Edits to a nanobody against the copper chaperone CopZ

The target is the copper chaperone CopZ from Prosthecobacter (possibly one domain of it). Both chains are numbered sequentially as shown.

Target sequence: MKYLLLSTLWLAGPCLAAEPSFVYQGEVAGLFCSACSAHVKSSLMTIKGVKEVKIKMAPEGQLPKLTLIATTDQLTREDAVRALGDKAKSFDVRTLNLVSPTKMPPVRP

Starting nanobody: QVQLQESGGGLVQAGGSLRLSCAASGSSISNYIMDWDRQAPGKQRELVATIFSAGITIYADSVKGRFTISRDNAKNTVYLQMNSLKPEDTAVYYCNASEVRGYPGPGDYWGQGTQVTVSS

Structure prediction before any mutation:
């Protein structure tokens, strides 16, 4: 039993190379109900590297705010429009901007 | 479903500090994106801070460097540490929980709010 299960070092080694996390913020036009936001969220989740999507419905006179967490800093508004496909006729991602990384990027065990 | 209860609001002098708590019950918050919003009298509700399930945080520009959102999954609670408070921070503060995978609302859950008043 001398060789064993000290392979816990295996779990520690690769886990220190955590995936980067990048935060995007933007605005989406055409969202008038929460069910509509589900369609936008699920479409955006299909983009490679996207991990979390939050849409915050806004009061009158403001566009809903989109926040997106991804493993790449190369996402563009055009990527979001492409992911929406035909839904882009109704739901317009007006902006999508990389914001500075905030604290505590995810670490996967 | 999740029930949220805010606490820790009150009256504080400008420059002071206050810590808000949002205790959750009904489900673990580990699978939720948690927000603090605020609404001042006569103003629209605005986002103050977000903490994602993976721990990444986002702040409104007006509170960056002064406020810190955090979560304690073991206590099923989210906190907002508010430092260097200004009269402009006077508002009702609301806690919000939404599903991490972008599931639709009304799957968002809200607390009742806690009043924060900052006097000069």
């Amino acid at each position: 039993m001398k060789y064993l299960l000290l392979s816990t070092l295996w779990l520690a080694g690769p886990c220190l190379a955590a995936e980067p996390s990048f935060v995007y913020q933007g605005e989406v036009a055409g969202l008038f109900c929460s069910a509509c936001s589900a369609h936008v969220k699920s479409s955006l989740m299909t983009i490679k590297g996207v991990k979390e999507v939050k849409i915050k419905m806004a009061p009158e006179g403001q566009l809903p705010k989109l926040t997106l967490i991804a493993t790449t800093d190369q996402l563009t508004r055009e990527d979001a429009v492409r992911a929406l496909g035909d839904k882009a006729k109704s739901f317009d991602v007006r902006t999508l901007n990389l914001v500075s990384p905030t604290k505590m990027p995810p670490v996967r065990p | 479903q999740v029930q949220l209860q805010e606490s820790g609001g009150g009256l504080v002098q400008a420059g002071g500090s206050l810590r808000l708590s949002c205790a959750a019950s009904g489900s673990s918050i580990s699978n939720y994106i948690m927000d603090w919003d605020r609404q001042a009298p006569g103003k629209q509700r605005e986002l103050v801070a977000t903490i994602f399930s993976a721990g990444i945080t986002i702040y409104a520009d007006s509170v960056k460097g002064r406020f810190t959102i955090s979560r304690d999954n073991a206590k099923n609670t989210v906190y907002l540490q508010m430092n260097s408070l200004k009269p402009e921070d006077t508002a009702v503060y609301y806690c919000n929980a939404s599903e991490v995978r972008g599931y639709p609302g009304p799957g968002d859950y809200w607390g009742q709010g806690t009043q924060v008043t900052v006097s000069s």

Everything below is computed: a structure prediction model supplies the contacts, and its interface score, not a laboratory assay, decides each outcome.

1. Problem: The reference, meaning the best design so far, is at first the starting nanobody. V100A shortens a CDR3 side chain that packs against the target's Glu52. Tell me whether V100A leaves the binder binding the target better or worse than the reference. Solution: Better, by prediction, so V100A is carried forward. Ala100 still packs on Glu52 and now pairs backbone to backbone with the target's Val53. Binder Asp35 loses its salt bridge to Lys54, yet the smaller side chain probably allows a closer approach.

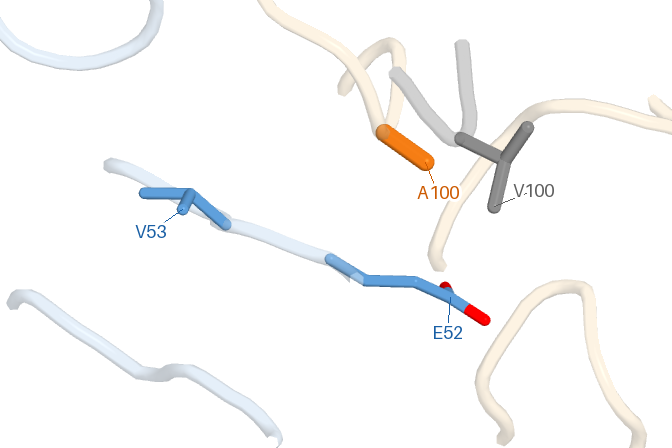
V100A beside the target's Glu52 and Val53, with the old side chain in gray, the new one in orange and the target in blue. Throughout, dashed lines are the polar contacts of just the one model drawn; the text follows the consensus of the predictions, so the two can differ.

2. Problem: E99Y and G107K both fall in CDR3. Glu99 makes a backbone hydrogen bond to the target's Lys41, and Gly107 pairs backbone to backbone with Ser34. I'm sorry to bother you, but could you say whether the two edits together are a favourable change for binding the target? Solution: No, they are predicted to be unfavourable, and the reference stands. Tyr99 keeps the bond to Lys41, but Lys107 has no lasting contact with the target. A long side chain where glycine had none may block the backbone pairing, though this variant can't separate the two edits.

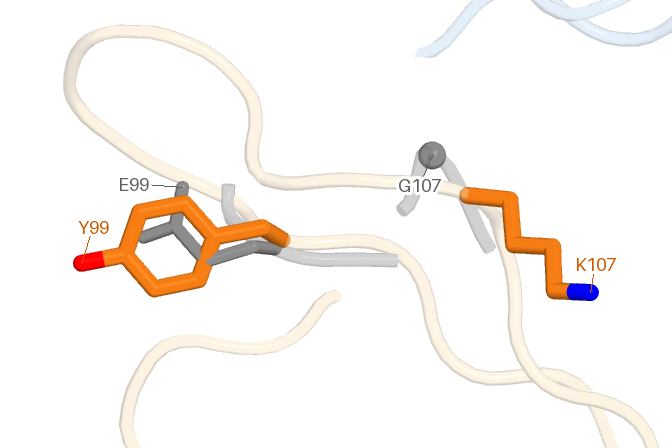
E99Y and G107K, with the old binder laid onto the new pose and no target residue close enough to draw.

3. Problem: S98A removes a CDR3 hydroxyl. Ser98 hydrogen-bonds to the target's Lys41 and packs on Lys54. Does S98A make the binder–target association less stable? Solution: No, the association is predicted to become more stable, and S98A is kept. Ala98 gives up the bond to Lys41 but still packs on Lys54, while binder Asp35 regains its salt bridge to that lysine. A small, nonpolar side chain probably suits this spot better than a polar one.

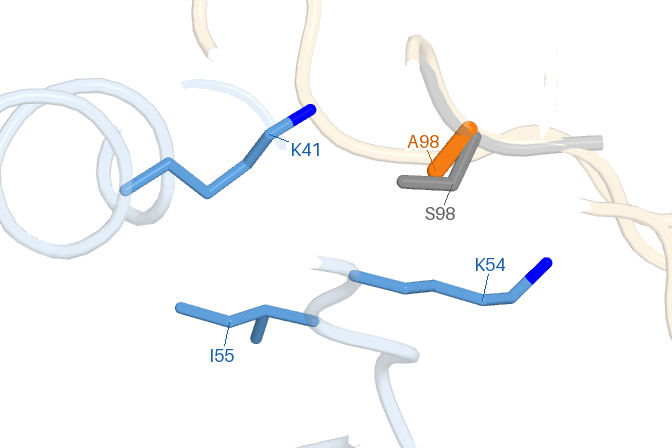
S98A near the target's Lys41, Lys54 and Ile55.

4. Problem: A54V enlarges a CDR2 side chain. Ala54 contributes a backbone hydrogen bond to the target's Glu52. Evaluate how A54V affects this binder compared with the reference. Solution: It probably matches the reference, which stays unchanged. Val54 keeps the backbone bond and adds packing on Glu52 and Met104, but this extra nonpolar contact seems to be worth little.

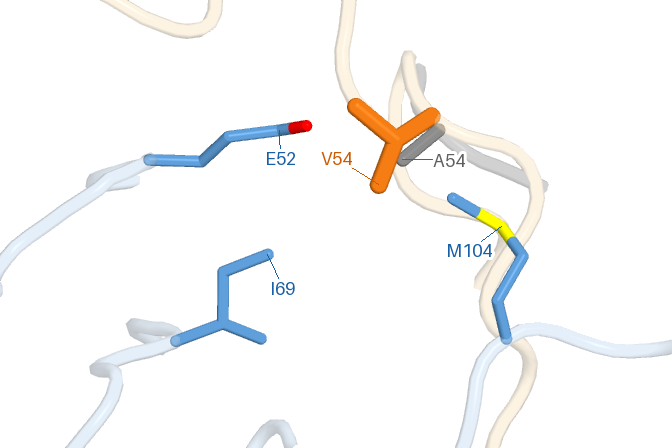
A54V near the target's Glu52, Ile69 and Met104.

5. Problem: G107L tests a nonpolar side chain at the CDR3 glycine that pairs backbone to backbone with the target's Ser34. Tell me whether G107L leaves the binder binding the target better or worse than the reference. Solution: Worse, by a large predicted margin, so it is dropped. Leu107 packs on Ser34, Ser37, Lys41, Ile55 and Met57, but its backbone pairing disappears, as does the backbone bond from binder Asp108 to Ser34. The added bulk probably costs more than its new contacts return.

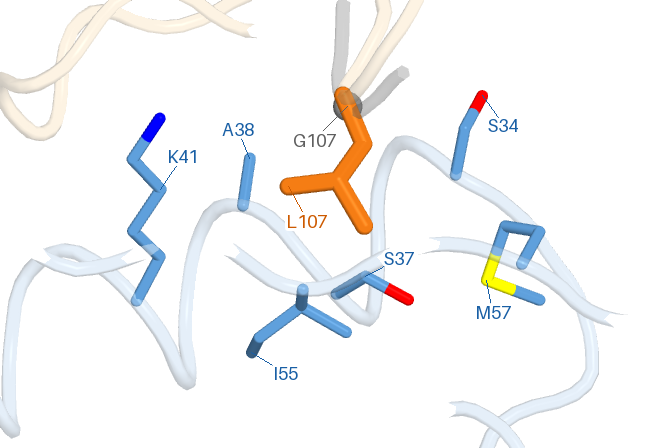
G107L among the target's Ser34, Ser37, Ala38, Lys41, Ile55 and Met57.

6. Problem: F52M and A100P are made together. In CDR2, Phe52 packs on the target's Val23, Glu52, Thr67, Leu68 and Ile69; in CDR3, Ala100 packs on Glu52 and pairs with the backbone of Val53. I'm sorry to bother you, but could you say whether this pair is a favourable change for binding the target? Solution: No, it is predicted to be strongly unfavourable, and neither edit is kept. The model finds no placement it trusts, so there are no new contacts to read. Methionine lacks the aromatic ring and proline stiffens the backbone; either could be to blame.

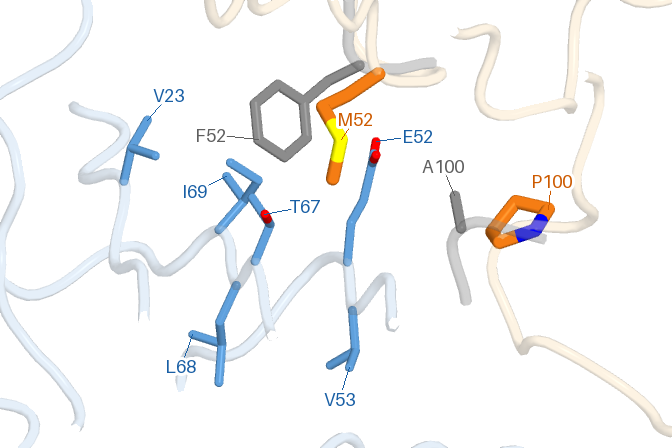
F52M and A100P, with the target's Val23, Glu52, Val53, Thr67, Leu68 and Ile69.

7. Problem: A100N puts a polar side chain on the CDR3 residue that packs on the target's Glu52 and pairs with the backbone of Val53. Does A100N make the binder–target association less stable? Solution: Yes, it is predicted to become much less stable, and Ala100 stays. Asn100 hydrogen-bonds to Glu52, but the whole pose shifts and binder Ile33 loses its contacts with Glu52, Val53 and Lys54. The larger side chain probably doesn't fit where alanine did.

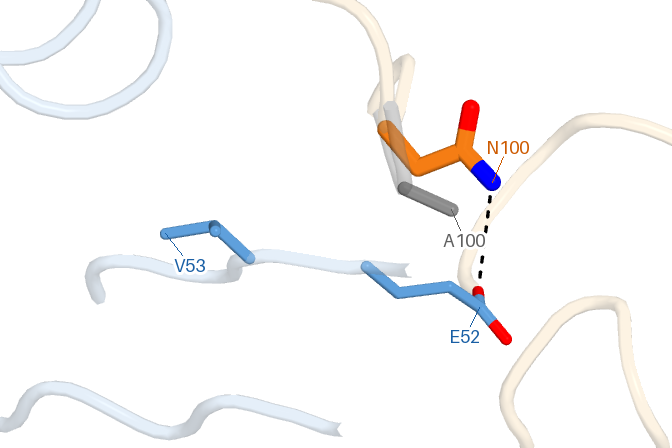
A100N beside the target's Glu52 and Val53.

8. Problem: M34F in CDR1 and G105D in CDR3 are made together. Met34 only grazes the target's Lys54, and Gly105 only grazes Ala38. Evaluate how the pair affects this binder compared with the reference. Solution: It probably outperforms the reference, and both edits are carried forward. Phe34 still just brushes Lys54, while Asp105 now lies near Lys41. Neighbouring Pro106 gains packing on Ala38 and a backbone bond to Lys41. A negative charge near a lysine may help, but the edits aren't separated here.

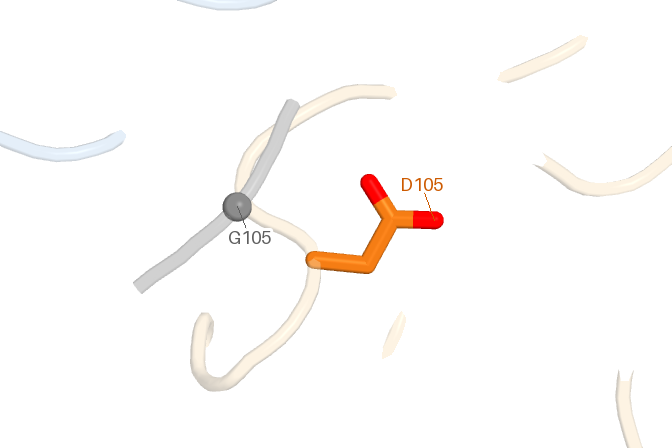
G105D, with no target residue close enough to draw.

9. Problem: A100V restores the starting residue in the improved design. Ala100 packs on the target's Glu52 and pairs with the backbone of Val53. Tell me whether A100V leaves the binder binding the target better or worse than the reference. Solution: Worse, and the predicted loss is large; alanine stays. Val100 still packs on Glu52, but the backbone pairing is gone, along with binder Pro106's contacts with Ala38 and Lys41. Valine is nonpolar too, so size is the likelier problem.

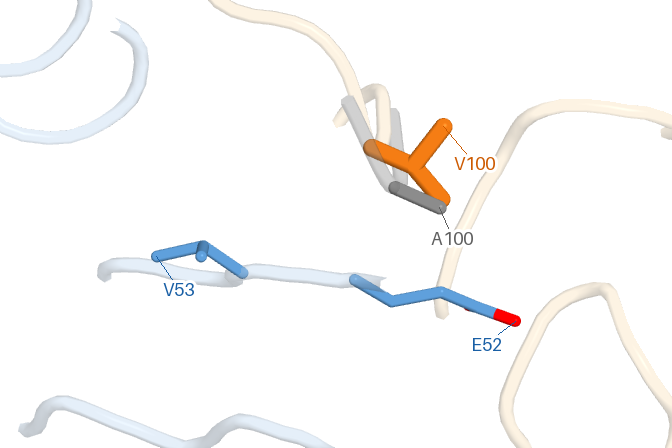
A100V beside the target's Glu52 and Val53.

10. Problem: D35N and E99I each remove a negative charge. In CDR1, Asp35 packs on and forms salt bridges with the target's Lys54 and Lys56; in CDR3, Glu99 lightly touches Lys41 and Val53. I'm sorry to bother you, but could you say whether this pair is a favourable change for binding the target? Solution: No, it is predicted to be strongly unfavourable, and neither edit is kept. No reliable placement emerges. Neutral asparagine can't form Asp35's salt bridges to the two lysines, a plausible cause, but E99I may share the blame.

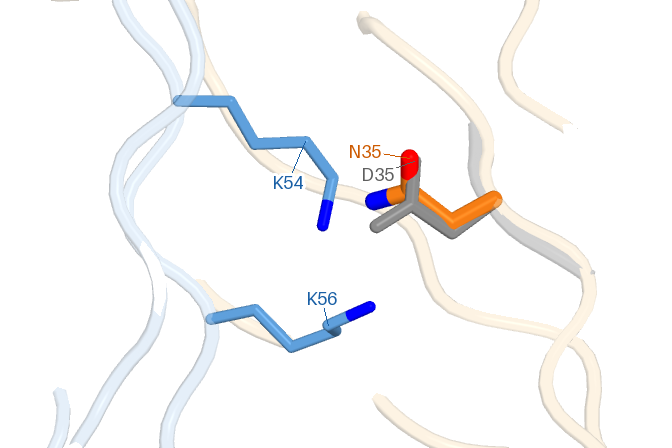
D35N laid onto the earlier design's pose, near the target's Lys54 and Lys56.

11. Problem: N96E adds a negative charge in CDR3. Asn96 hydrogen-bonds to the target's Lys54 and packs on Lys56. Does N96E make the binder–target association less stable? Solution: Yes, much less stable by prediction, so Asn96 remains. Glu96 forms a salt bridge with Lys56 but loses the bond to Lys54, and binder Arg45 loses its contacts with Pro59 and Gln62. The longer side chain probably swaps one lysine for the other at the expense of the fit.

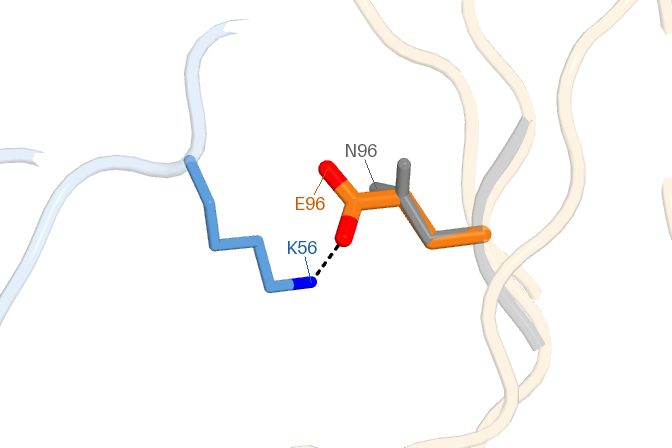
N96E near the target's Lys56, with the old binder laid onto the new pose.

12. Problem: I33V trims a CDR1 side chain that packs on the target's Glu52 and Lys54, while E99R reverses the charge of a CDR3 residue that lightly touches Lys41 and Val53. Evaluate how the pair affects this binder compared with the reference. Solution: It probably matches the reference, which stays as it was. Val33 packs only on Lys54, and Arg99 makes a backbone bond to Lys41. Binder Asp105 gains a salt bridge to Lys41 as Pro106 lets go of it, so gains and losses may simply cancel.

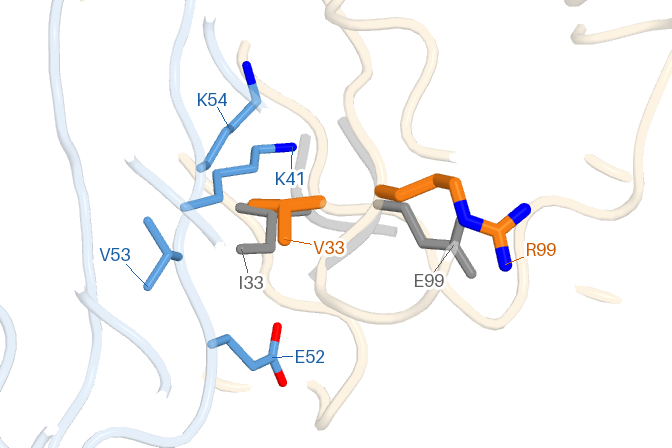
I33V and E99R near the target's Lys41, Glu52, Val53 and Lys54.

13. Problem: I58V falls in CDR2, where Ile58 packs on the target's Val23. P106T falls in CDR3, where Pro106 packs on Ala38 and makes backbone bonds to Ser37 and Lys41. Tell me whether the pair leaves the binder binding the target better or worse than the reference. Solution: Neither; predicted binding looks about equal, and the reference is unchanged. Val58 keeps the nonpolar contact with Val23. Thr106 only skims the helix, but binder Glu99 regains a backbone bond to Lys41, which may compensate.

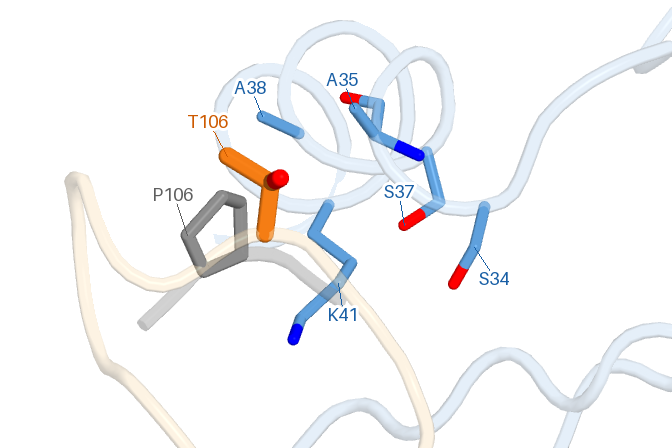
P106T near the target's Ser34, Ala35, Ser37, Ala38 and Lys41.

14. Problem: F34T replaces an aromatic CDR1 side chain that just grazes the target's Lys54. I'm sorry to bother you, but could you say whether F34T is a favourable change for binding the target? Solution: Neutral by prediction, neither favourable nor harmful, and Phe34 stays. Thr34 has no steady contact with the target. With so little contact to lose, a flat result is unsurprising.

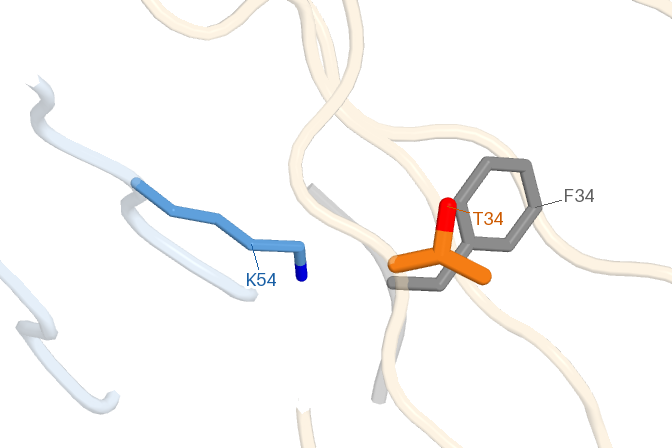
F34T near the target's Lys54.

15. Problem: A54H places a larger, polar ring in CDR2, where Ala54 makes a backbone bond to the target's Glu52. Does A54H make the binder–target association less stable? Solution: No, its predicted stability is about the same, and the reference stands. His54 only brushes Glu52 and the backbone bond is no longer seen. This position seems tolerant of size and polarity.

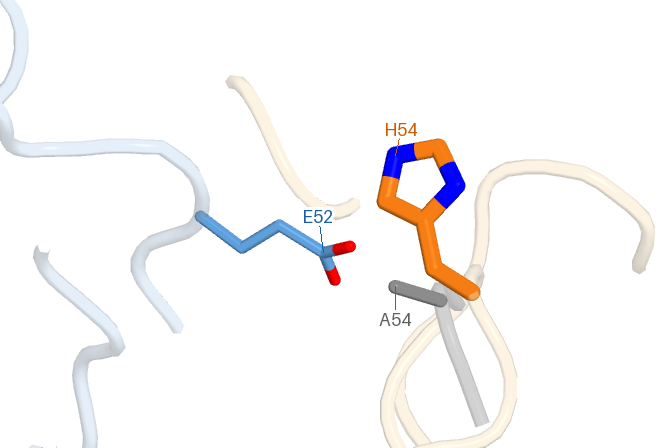
A54H beside the target's Glu52.

16. Problem: A54V and E99R are combined. In CDR2, Ala54 makes a backbone bond to the target's Glu52; in CDR3, Glu99 lightly touches Lys41 and Val53. Evaluate how the pair affects this binder compared with the reference. Solution: It probably outperforms the reference, and both edits are carried forward. Val54 keeps its backbone bond and packs on Glu52, while Arg99 makes a backbone bond to Lys41. Binder Arg101 also gains a salt bridge to Glu52, a sensible pairing of opposite charges. Which edit matters more is unresolved.

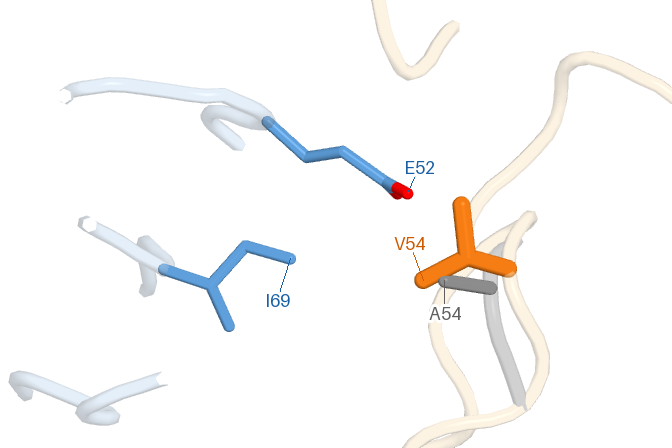
A54V near the target's Glu52 and Ile69.

17. Problem: I33S swaps a nonpolar CDR1 side chain, packed on the target's Glu52 and Lys54, for a small polar one. G55Q lengthens a CDR2 residue with no steady contact. Tell me whether the pair leaves the binder binding the target better or worse than the reference. Solution: Worse, with a large predicted drop, and neither edit is kept. Ser33 hydrogen-bonds to Lys54, Gln55 finds no partner, and the pose shifts. Losing Ile33's nonpolar surface is a likely contributor, but G55Q can't be excluded.

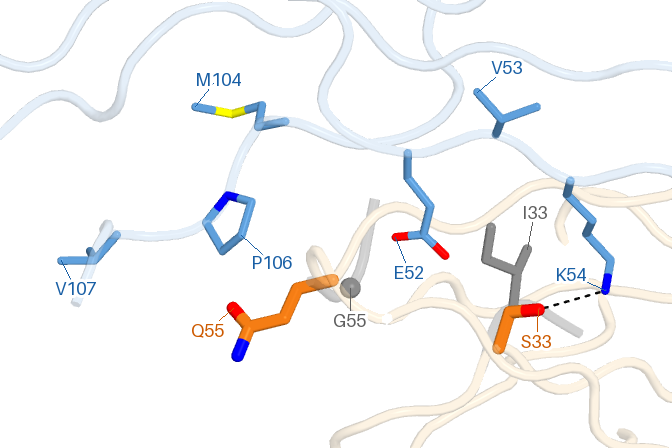
I33S and G55Q, with the target's Glu52, Val53, Lys54, Met104, Pro106 and Val107.

18. Problem: N96Q and A97E are neighbours in CDR3. Asn96 hydrogen-bonds to the target's Lys54 and packs on Lys56; Ala97 barely meets Lys54. I'm sorry to bother you, but could you say whether the pair is a favourable change for binding the target? Solution: No, it is predicted to be strongly unfavourable, and the reference stands. Gln96 bonds to Lys56 instead of Lys54, Glu97 touches nothing steadily, and the pose shifts. The extra length at 96 may be at fault, though A97E confuses the picture.

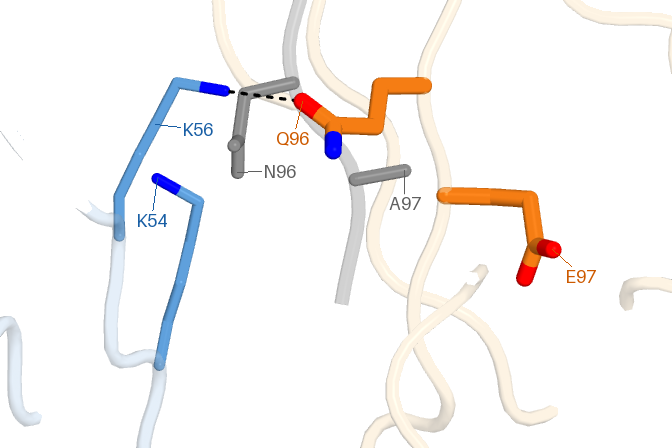
N96Q and A97E near the target's Lys54 and Lys56.

19. Problem: A98E puts a long acidic side chain in CDR3, where Ala98 packs on the target's Lys54. Does A98E make the binder–target association less stable? Solution: Yes, much less stable by prediction, and Ala98 stays. Glu98 forms salt bridges with Lys41 and Lys54, yet binder Asp35 loses its packing on Lys54 and Lys56. The larger side chain probably disturbs neighbours that matter more than the new charge pairs.

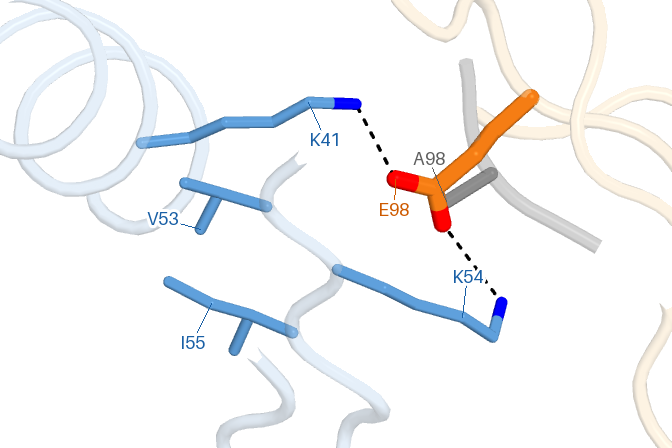
A98E near the target's Lys41, Val53, Lys54 and Ile55.

The best design overall is the one from variant 16. It carries M34F, A54V, S98A, E99R, V100A and G105D, and is predicted to bind far better than the starting nanobody.

Final nanobody: QVQLQESGGGLVQAGGSLRLSCAASGSSISNYIFDWDRQAPGKQRELVATIFSVGITIYADSVKGRFTISRDNAKNTVYLQMNSLKPEDTAVYYCNAARARGYPDPGDYWGQGTQVTVSS

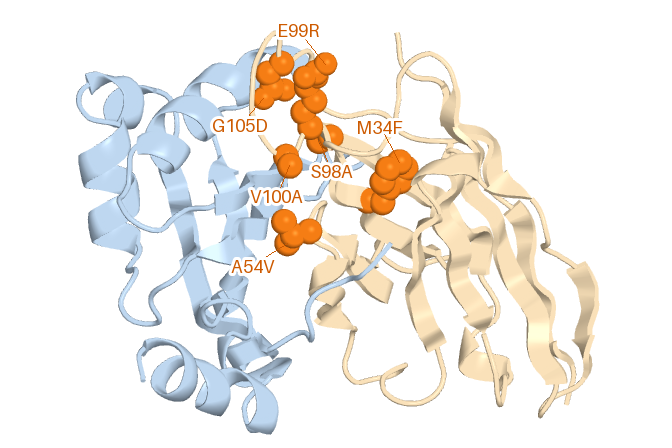
The whole final complex, with the target in pale blue, the binder in pale orange and the side chains that differ from the start as orange spheres.

What this target wants from a binder

The predictions favor a binder that meets the target's Lys54 and Lys56 with acids, chiefly Asp35 and Asp37, and fits small residues closely around them. Position 100 gives the clearest lesson: alanine is favored, while valine and asparagine each do much worse alone. Position 98 also favors alanine over serine or glutamate. Asparagine suits position 96, where glutamate fails alone and glutamine fails alongside another edit. Glycine suits position 107, where leucine fails alone and lysine fails in a pair.

Nonpolar side chains look right at 33 and 52, where Ile33 and Phe52 pack on the target, though the damaging edits there came in pairs. Near Lys41, an acid at 105 looks useful, and arginine at 99 is acceptable and perhaps helpful; neither was tested alone. Positions 34 and 54 are forgiving.

What to avoid is bulk in the tight part of CDR3, even when it brings a new hydrogen bond or salt bridge. In these predictions, a new contact doesn't make up for a lost fit.